# Editing a minibinder against a DUF3237 domain-containing protein

The starting design is a helical minibinder of 88 residues, and the modelling cannot say with confidence how it sits on its target, a DUF3237 domain-containing protein. All structures and binding effects here are computed estimates that experiments would have to confirm.

Target sequence: MPTLTSLCTIVVTLDFTPIGKVGTGLRIDVPFSGVATSSHWDGERPVEGVDYVTIDGNGIQQLDIRGRIGTGKEVVSYRAVGRGNEAGPMELLVFETANEELAHLNSTIAVAVGSVDGNQLTLDVSAVER

Starting design: NKKNKKLSDELIKLIIRKKKNGEKYSEDFFEVIKEVVKHAGKLPMFIYYLASGDDNSEKSLEEDEKLLKKATSKISEKELKKLIKKLQ

Predicted starting complex, target first:
């Protein structure tokens, strides 16, 4: 039975860029920036990325995210896919980093649950562990 | 409050007029929409949806007004006056 272990909390500001109504639904690009905090590092690390959102015909947000946590030699790239609604986003995350101290993230799958209040998103990220 | 509701209705009228006149891509229009979004609670994507839409049918405009009423009802009198001025 897999367990969930807290990895980080991401707090970002969302900047909505409408693309428009297309064949798959309403397309919105959502650049975001903010910080991540974790028991795995001291202080805050910067977060930046974009969520390439489609709102489908049932009002479900289809989330497609590319982001970064940290900078320089500590940078971690991540991808996420997810679903969003009035309760908030839920995401599945995978990571890439060249940093040796964070190399365990290259084989980590994480899940996240979050909430949106206006242009603010708080996302609680947990690693899936054996 | 009655004063806040009057300003909220005025702002909504300006937003809808700008949308109908094709002025929805101006810098001022999107700055106002972004500020309204801050007060949308869990519905920020739908505020951007209405701002981006080209459907000016009676039903679509009625839905636009309902969403804007929810978001603008939480905006302070001071901020509503600023937003109205920005769109005039």
């Amino acid at each position: 039975m897999p367990t969930l272990t807290s990895l980080c909390t991401i707090v970002v500001t969302l900047d909505f860029t409408p693309i428009g109504k297309v064949g798959t639904g309403l397309r919105i690009d959502v650049p975001f920036s903010g910080v991540a905090t974790s028991s795995h590092w001291d202080g805050e690390r910067p977060v930046e990325g974009v969520d390439y959102v489609t709102i489908d015909g049932n009002g479900i947000q289809q989330l497609d995210i590319r982001g970064r946590i940290g900078t320089g030699k500590e940078v971690v790239s991540y991808r996420a896919v997810g679903r969003g609604n009035e309760a908030g986003p839920m995401e599945l995350l995978v990571f890439e980093t060249a940093n040796e101290e964070l190399a365990h993230l290259n084989s980590t799958i994480a899940v996240a649950v979050g909430s949106v209040d206006g242009n603010q998103l708080t996302l609680d990220v947990s690693a899936v562990e054996r | 409050n009655k004063k806040n509701k009057k300003l909220s209705d005025e702002l909504i009228k300006l937003i809808i007029r700008k949308k109908k006149n094709g002025e929805k891509y101006s810098e001022d229009f999107f700055e106002v929409i972004k500020e309204v979004v801050k007060h949308a609670g869990k519905l920020p994507m739908f505020i951007y949806y209405l701002a981006s839409g080209d459907d000016n049918s009676e039903k679509s405009l009625e839905e636009d007004e309902k969403l804007l009423k929810k978001a603008t009802s939480k905006i302070s009198e001071k901020e509503l006056k600023k937003l109205i001025k920005k769109l005039q």

Each step edits the baseline, meaning the best design so far. Edited residues always belong to the binder.

## Step 1: F46K and S52F

With F46K and S52F introduced, predicted affinity for the target rises. The binder now takes a defined position, with both edited residues of helix 3 at the interface. K46 lies against target E86 and forms a salt bridge with it, while F52 rests on target P18 and L26.

Each pairing makes chemical sense: a positive amine meets a carboxylate, and an aromatic ring covers nonpolar side chains. Because the edits arrive together, neither can take the credit alone. Both enter the baseline.

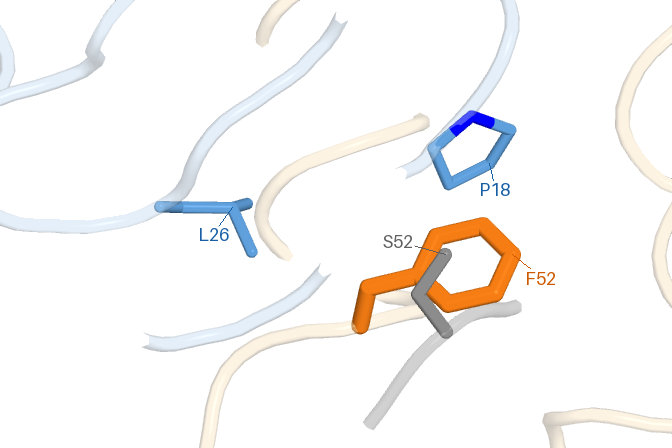
S52F beside target P18 and L26, with the old side chain in gray, the new one in orange and target residues in blue. These views use one predicted model apiece and draw its polar contacts as dashes; the text follows the consensus of the predictions, so the two can differ.

## Step 2: L43V and K46I

In the presence of L43V and K46I, modelled binding appears diminished. Loop residue 43 touches target E86 as either leucine or valine, but I46 only grazes that glutamate and cannot pair with its charge. The lost salt bridge is a plausible cause, although the shorter side chain at 43 may contribute. Neither edit is kept.

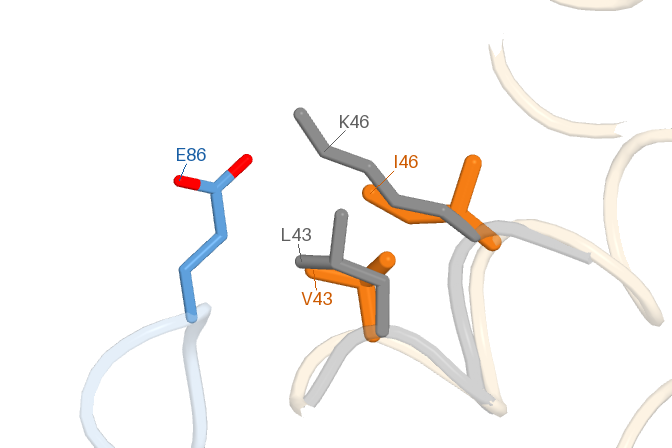
L43V and K46I near target E86.

## Step 3: G41R

Relative to the baseline, G41R sharply lowers predicted affinity. G41, in the loop between helices 2 and 3, hydrogen-bonds through its backbone to the backbone of target G118. With arginine there, the binder can no longer be placed reliably. So close an approach of two main chains may accommodate a long, charged side chain poorly. Glycine stays.

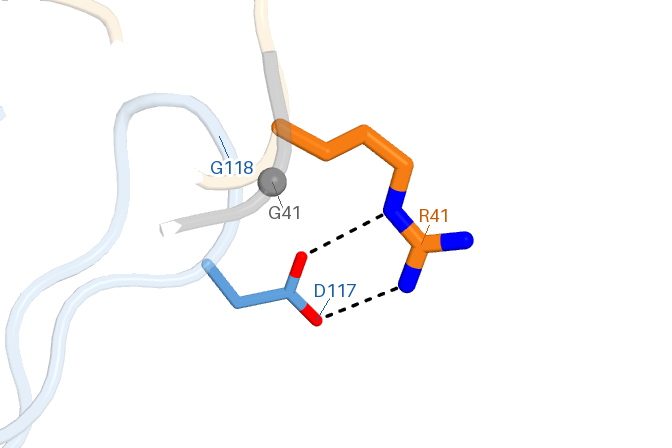
G41R with target D117 and G118.

## Step 4: G41A and Y48F

The computed binding of the variant carrying G41A and Y48F parallels the baseline. A41 preserves the backbone hydrogen bond to target G118, and F48, on helix 3, covers target F16, P18 and I28 as the tyrosine does. Unless the two effects cancel, a methyl group is tolerable at 41 and the hydroxyl is dispensable at 48. The baseline is unchanged.

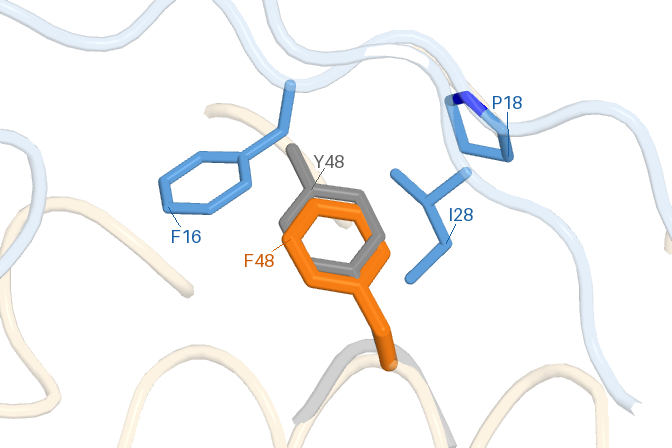
Y48F with target F16, P18 and I28.

## Step 5: Y49G

With Y49G, the binder is expected to hold the target about as firmly. Y49 reaches from helix 3 to target L26 and I55, whereas glycine retains only a marginal contact with L26. Removing a whole ring might seem costly, and the contacts do not explain why it is not. A residue can evidently sit in an interface without being essential. The edit is not adopted.

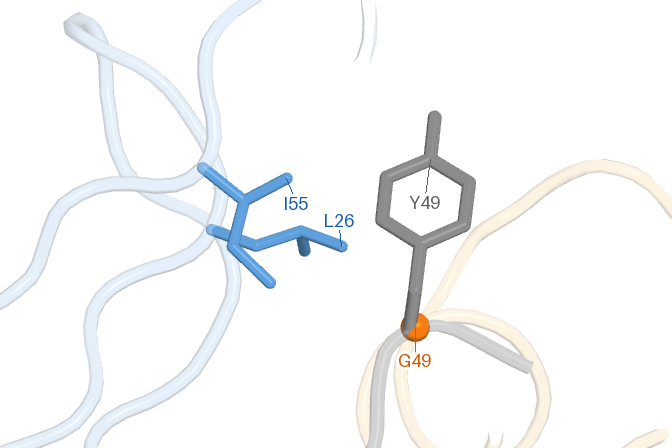
Y49G with target L26 and I55.

## Step 6: D64L

Once D64L is introduced, predicted affinity rises. Position 64 is on helix 4, and neither aspartate nor leucine makes lasting contact with the target. The changes appear elsewhere: binder Y49 gains a hydrogen bond to the backbone of target G57 and a contact with target G59, while binder P44 and K46 lose their packing against target G118 and E86, respectively.

Leucine favors a helix more than aspartate does, so it may act by steadying the binder's fold, though the contacts cannot establish this. D64L is carried forward.

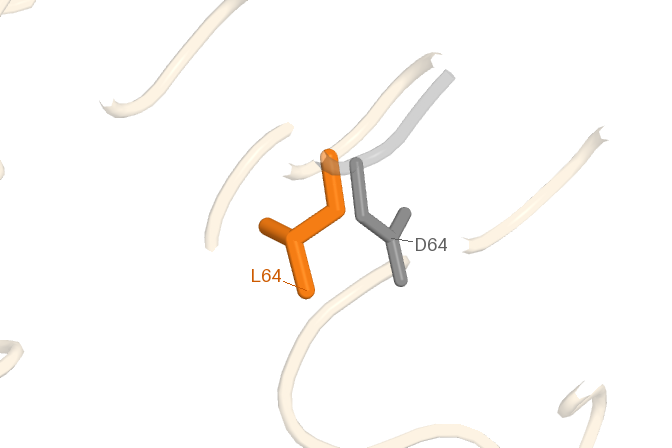
D64L, with no target residue near enough to be drawn.

## Step 7: G41H

In the presence of G41H, modelled binding appears greatly diminished. Where glycine makes its backbone hydrogen bond to target G118, histidine leaves the binder without a well-defined placement. As with arginine, added bulk may disturb the loop's approach. The edit is dropped.

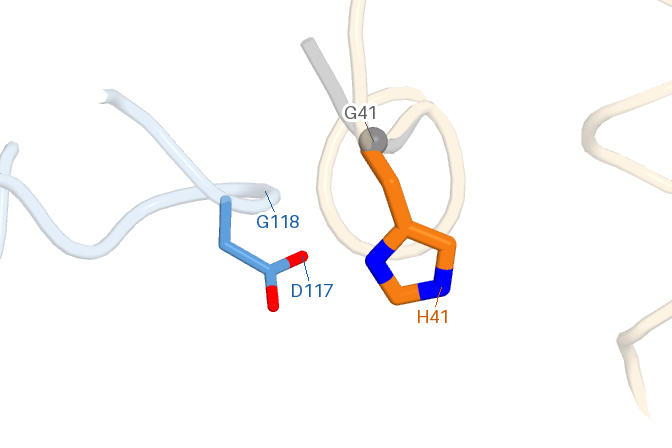
G41H with target D117 and G118.

## Step 8: Y48L

Against the baseline, Y48L raises predicted affinity by a wide margin. Leucine keeps the tyrosine's contacts with target F16 and I28 and gives up target P18. Nearby, binder P44 regains target G118, binder M45 loses target I28, and binder Y49 lets go of target G57 and G59.

A smaller aliphatic side chain may fit this hydrophobic patch better than a rigid ring, letting helix 3 settle differently. Notice that a design can improve even as it sheds contacts. L48 joins the baseline.

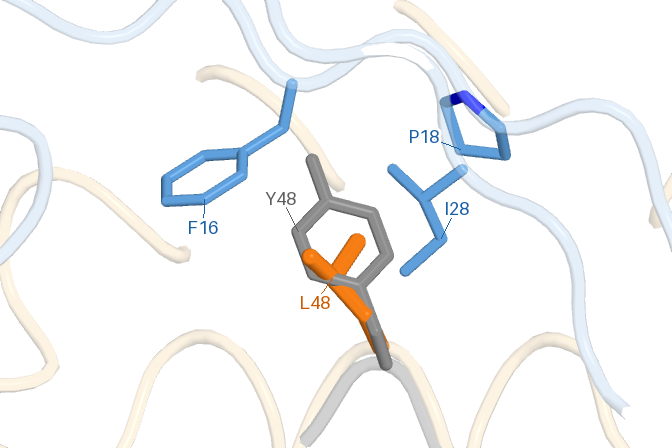
Y48L with target F16, P18 and I28.

## Step 9: V37M

In computed binding, the V37M variant underperforms the baseline. Valine and methionine both reach target F16 from helix 2, but in the variant binder M45 loses touch with target V53. The longer side chain may nudge the neighboring packing out of place, which suggests that size matters here as well as hydrophobicity. V37 is retained.

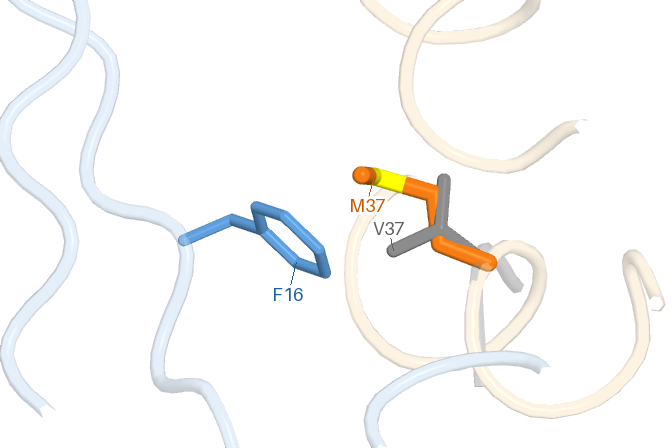
V37M beside target F16.

## Step 10: V37K

With V37K, the binder is predicted to hold the target far less firmly. Valine offers a compact nonpolar surface to target F16, while the lysine variant has no dependable binding position. Lysine is long, like methionine, and adds a charge that would be costly to bury at a hydrophobic contact, which may explain the larger penalty. The baseline stands.

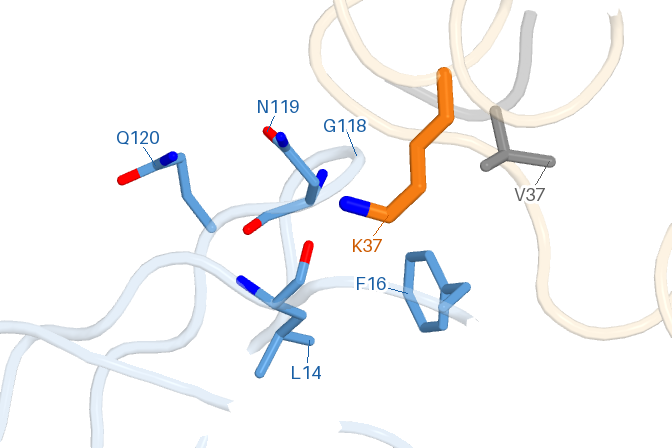
The V37K variant laid onto the baseline's pose, with target L14, F16, G118, N119 and Q120.

## Step 11: G41H in the L48 background

With G41H introduced into the baseline that now carries L48, predicted affinity falls. This time the binder has a defined position: H41 keeps the backbone hydrogen bond to target G118 and adds a hydrogen bond to target D117. The loss is milder than in step 7, so the same edit can weigh differently in a different background. Still, the new bond apparently does not repay the cost of fitting histidine into the loop, and glycine remains.

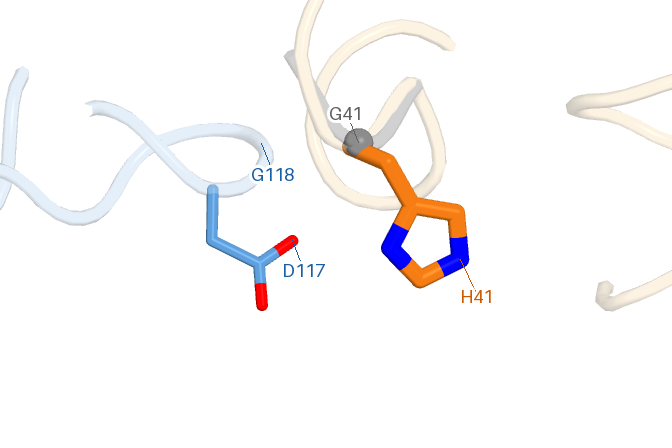
G41H next to target D117 and G118.

## Step 12: G41S

In the presence of G41S, modelled binding appears severely diminished. Serine makes the same backbone hydrogen bond to target G118 as glycine, so the contacts do not account for the drop. Size alone cannot either, since the larger histidine costs less on this baseline. The loop may prefer glycine's conformational freedom, though the tolerance of alanine in step 4 argues against a strict requirement. The edit is discarded.

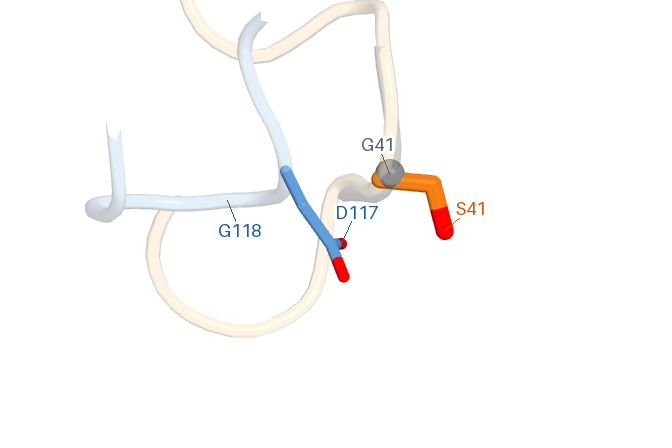
G41S with target D117 and G118.

## Step 13: K46N and L48V

Together, K46N and L48V keep predicted affinity at about the baseline level. Asparagine replaces the salt bridge to target E86 with a hydrogen bond, and valine meets target F16 and I28 as leucine does. Each position keeps its broad character, polar at 46 and aliphatic at 48, which may be enough, although offsetting effects are possible. K46 and L48 stay.

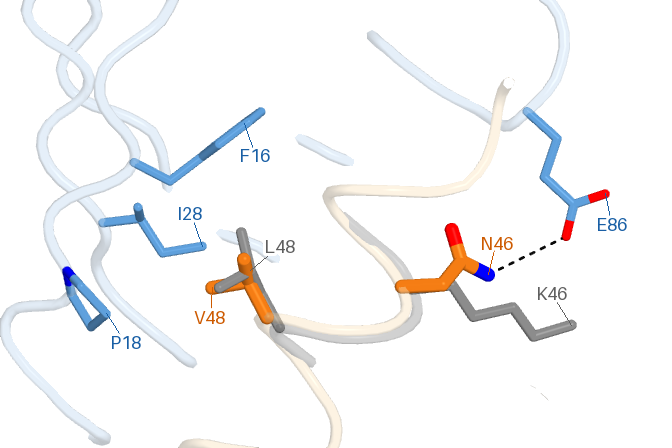
K46N and L48V with target F16, P18, I28 and E86.

## Step 14: M45L and K46I

The variant with M45L and K46I falls far short of the baseline in computed binding. M45, on helix 3, nestles among target F16, V53, I55 and Q61, and leucine keeps these contacts except for V53. I46 lies against target E86 but forfeits the salt bridge.

Both the shorter reach at 45 and the missing polar partner at 46 could matter. K46I also features in the loss at step 2, but neither step isolates it. Both edits are set aside.

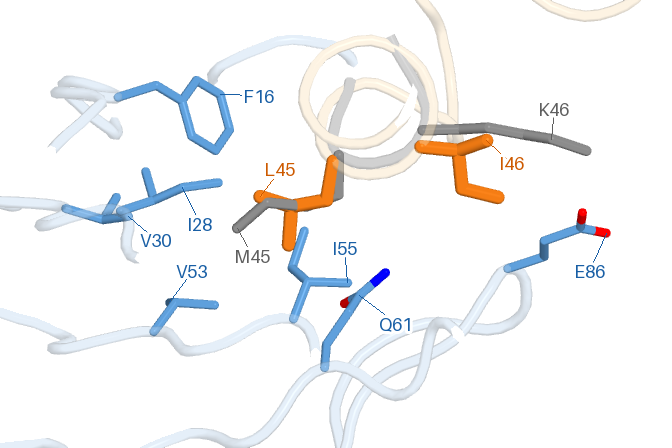
M45L and K46I with target F16, I28, V30, V53, I55, Q61 and E86.

## Step 15: A40S

With A40S, the binder is expected to grip the target about as firmly as before. This loop residue only brushes target G118, whether as alanine or serine, and the added hydroxyl shows no new interaction with the target. Compare serine at 41: adjacent positions can differ greatly in tolerance. A40 stays.

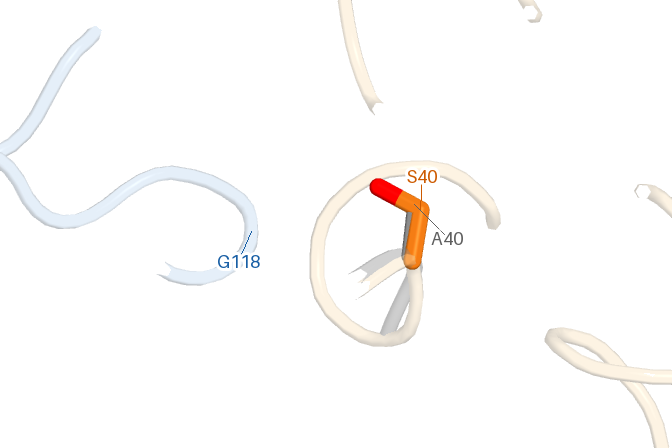
A40S near target G118.

## Step 16: F30V

With F30V introduced, predicted affinity rises. On helix 2, the large phenylalanine makes only glancing contact with target P18, whereas the smaller valine sits against it. A compact, branched side chain probably matches the proline ring better at this spacing. The edit is kept.

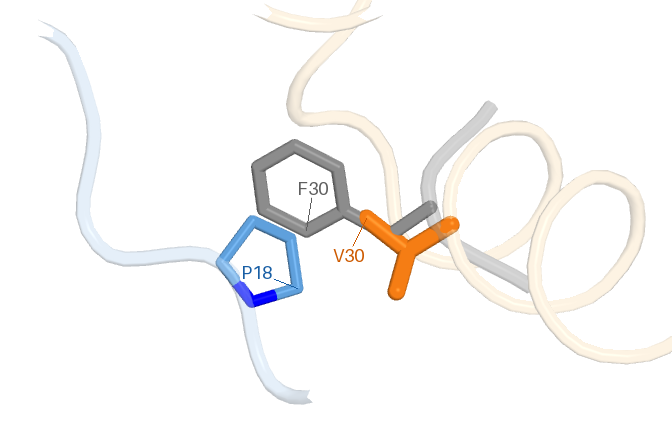
F30V beside target P18.

## The resulting design

The best design overall carries F30V, F46K, Y48L, S52F and D64L. Its predicted binding is far better than that of the start, and its interface is modelled with confidence.

Final design: NKKNKKLSDELIKLIIRKKKNGEKYSEDFVEVIKEVVKHAGKLPMKILYLAFGDDNSEKSLEELEKLLKKATSKISEKELKKLIKKLQ

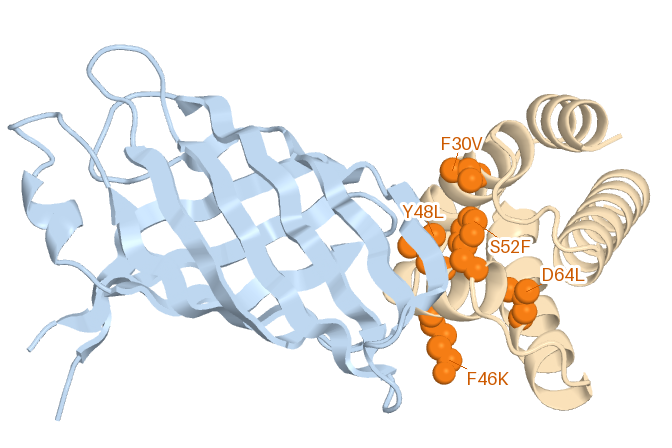
The whole final complex, with the target in pale blue, the binder in pale orange and side chains that differ from the start as orange spheres.

## What this target wants from a binder

The predictions favor well-fitted nonpolar side chains over the target's strands and around its loop residue F16, where binder V37, P44, M45 and L48 converge. Compact aliphatic residues do best at several positions: valine over phenylalanine at 30, valine over methionine or lysine at 37, and leucine over tyrosine at 48. Methionine at 45, reaching target V53, and phenylalanine at 52, covering target P18 and L26, also appear suitable, though the evidence comes from paired edits.

Around this patch, the models favor glycine at binder position 41, with its backbone bonded to target G118. Binder K34 forms a salt bridge with target D15, although no step tests it. A polar residue at 46 seems preferable near target E86, but the K46 salt bridge is not among the final design's contacts and may be dispensable. Away from the interface, leucine is favored over aspartate at 64, while positions 40 and 49 tolerate the edits tried.

The predictions argue against arginine, histidine or serine at 41, a long or charged side chain at 37, and isoleucine at 46 combined with a shorter side chain at 43 or 45.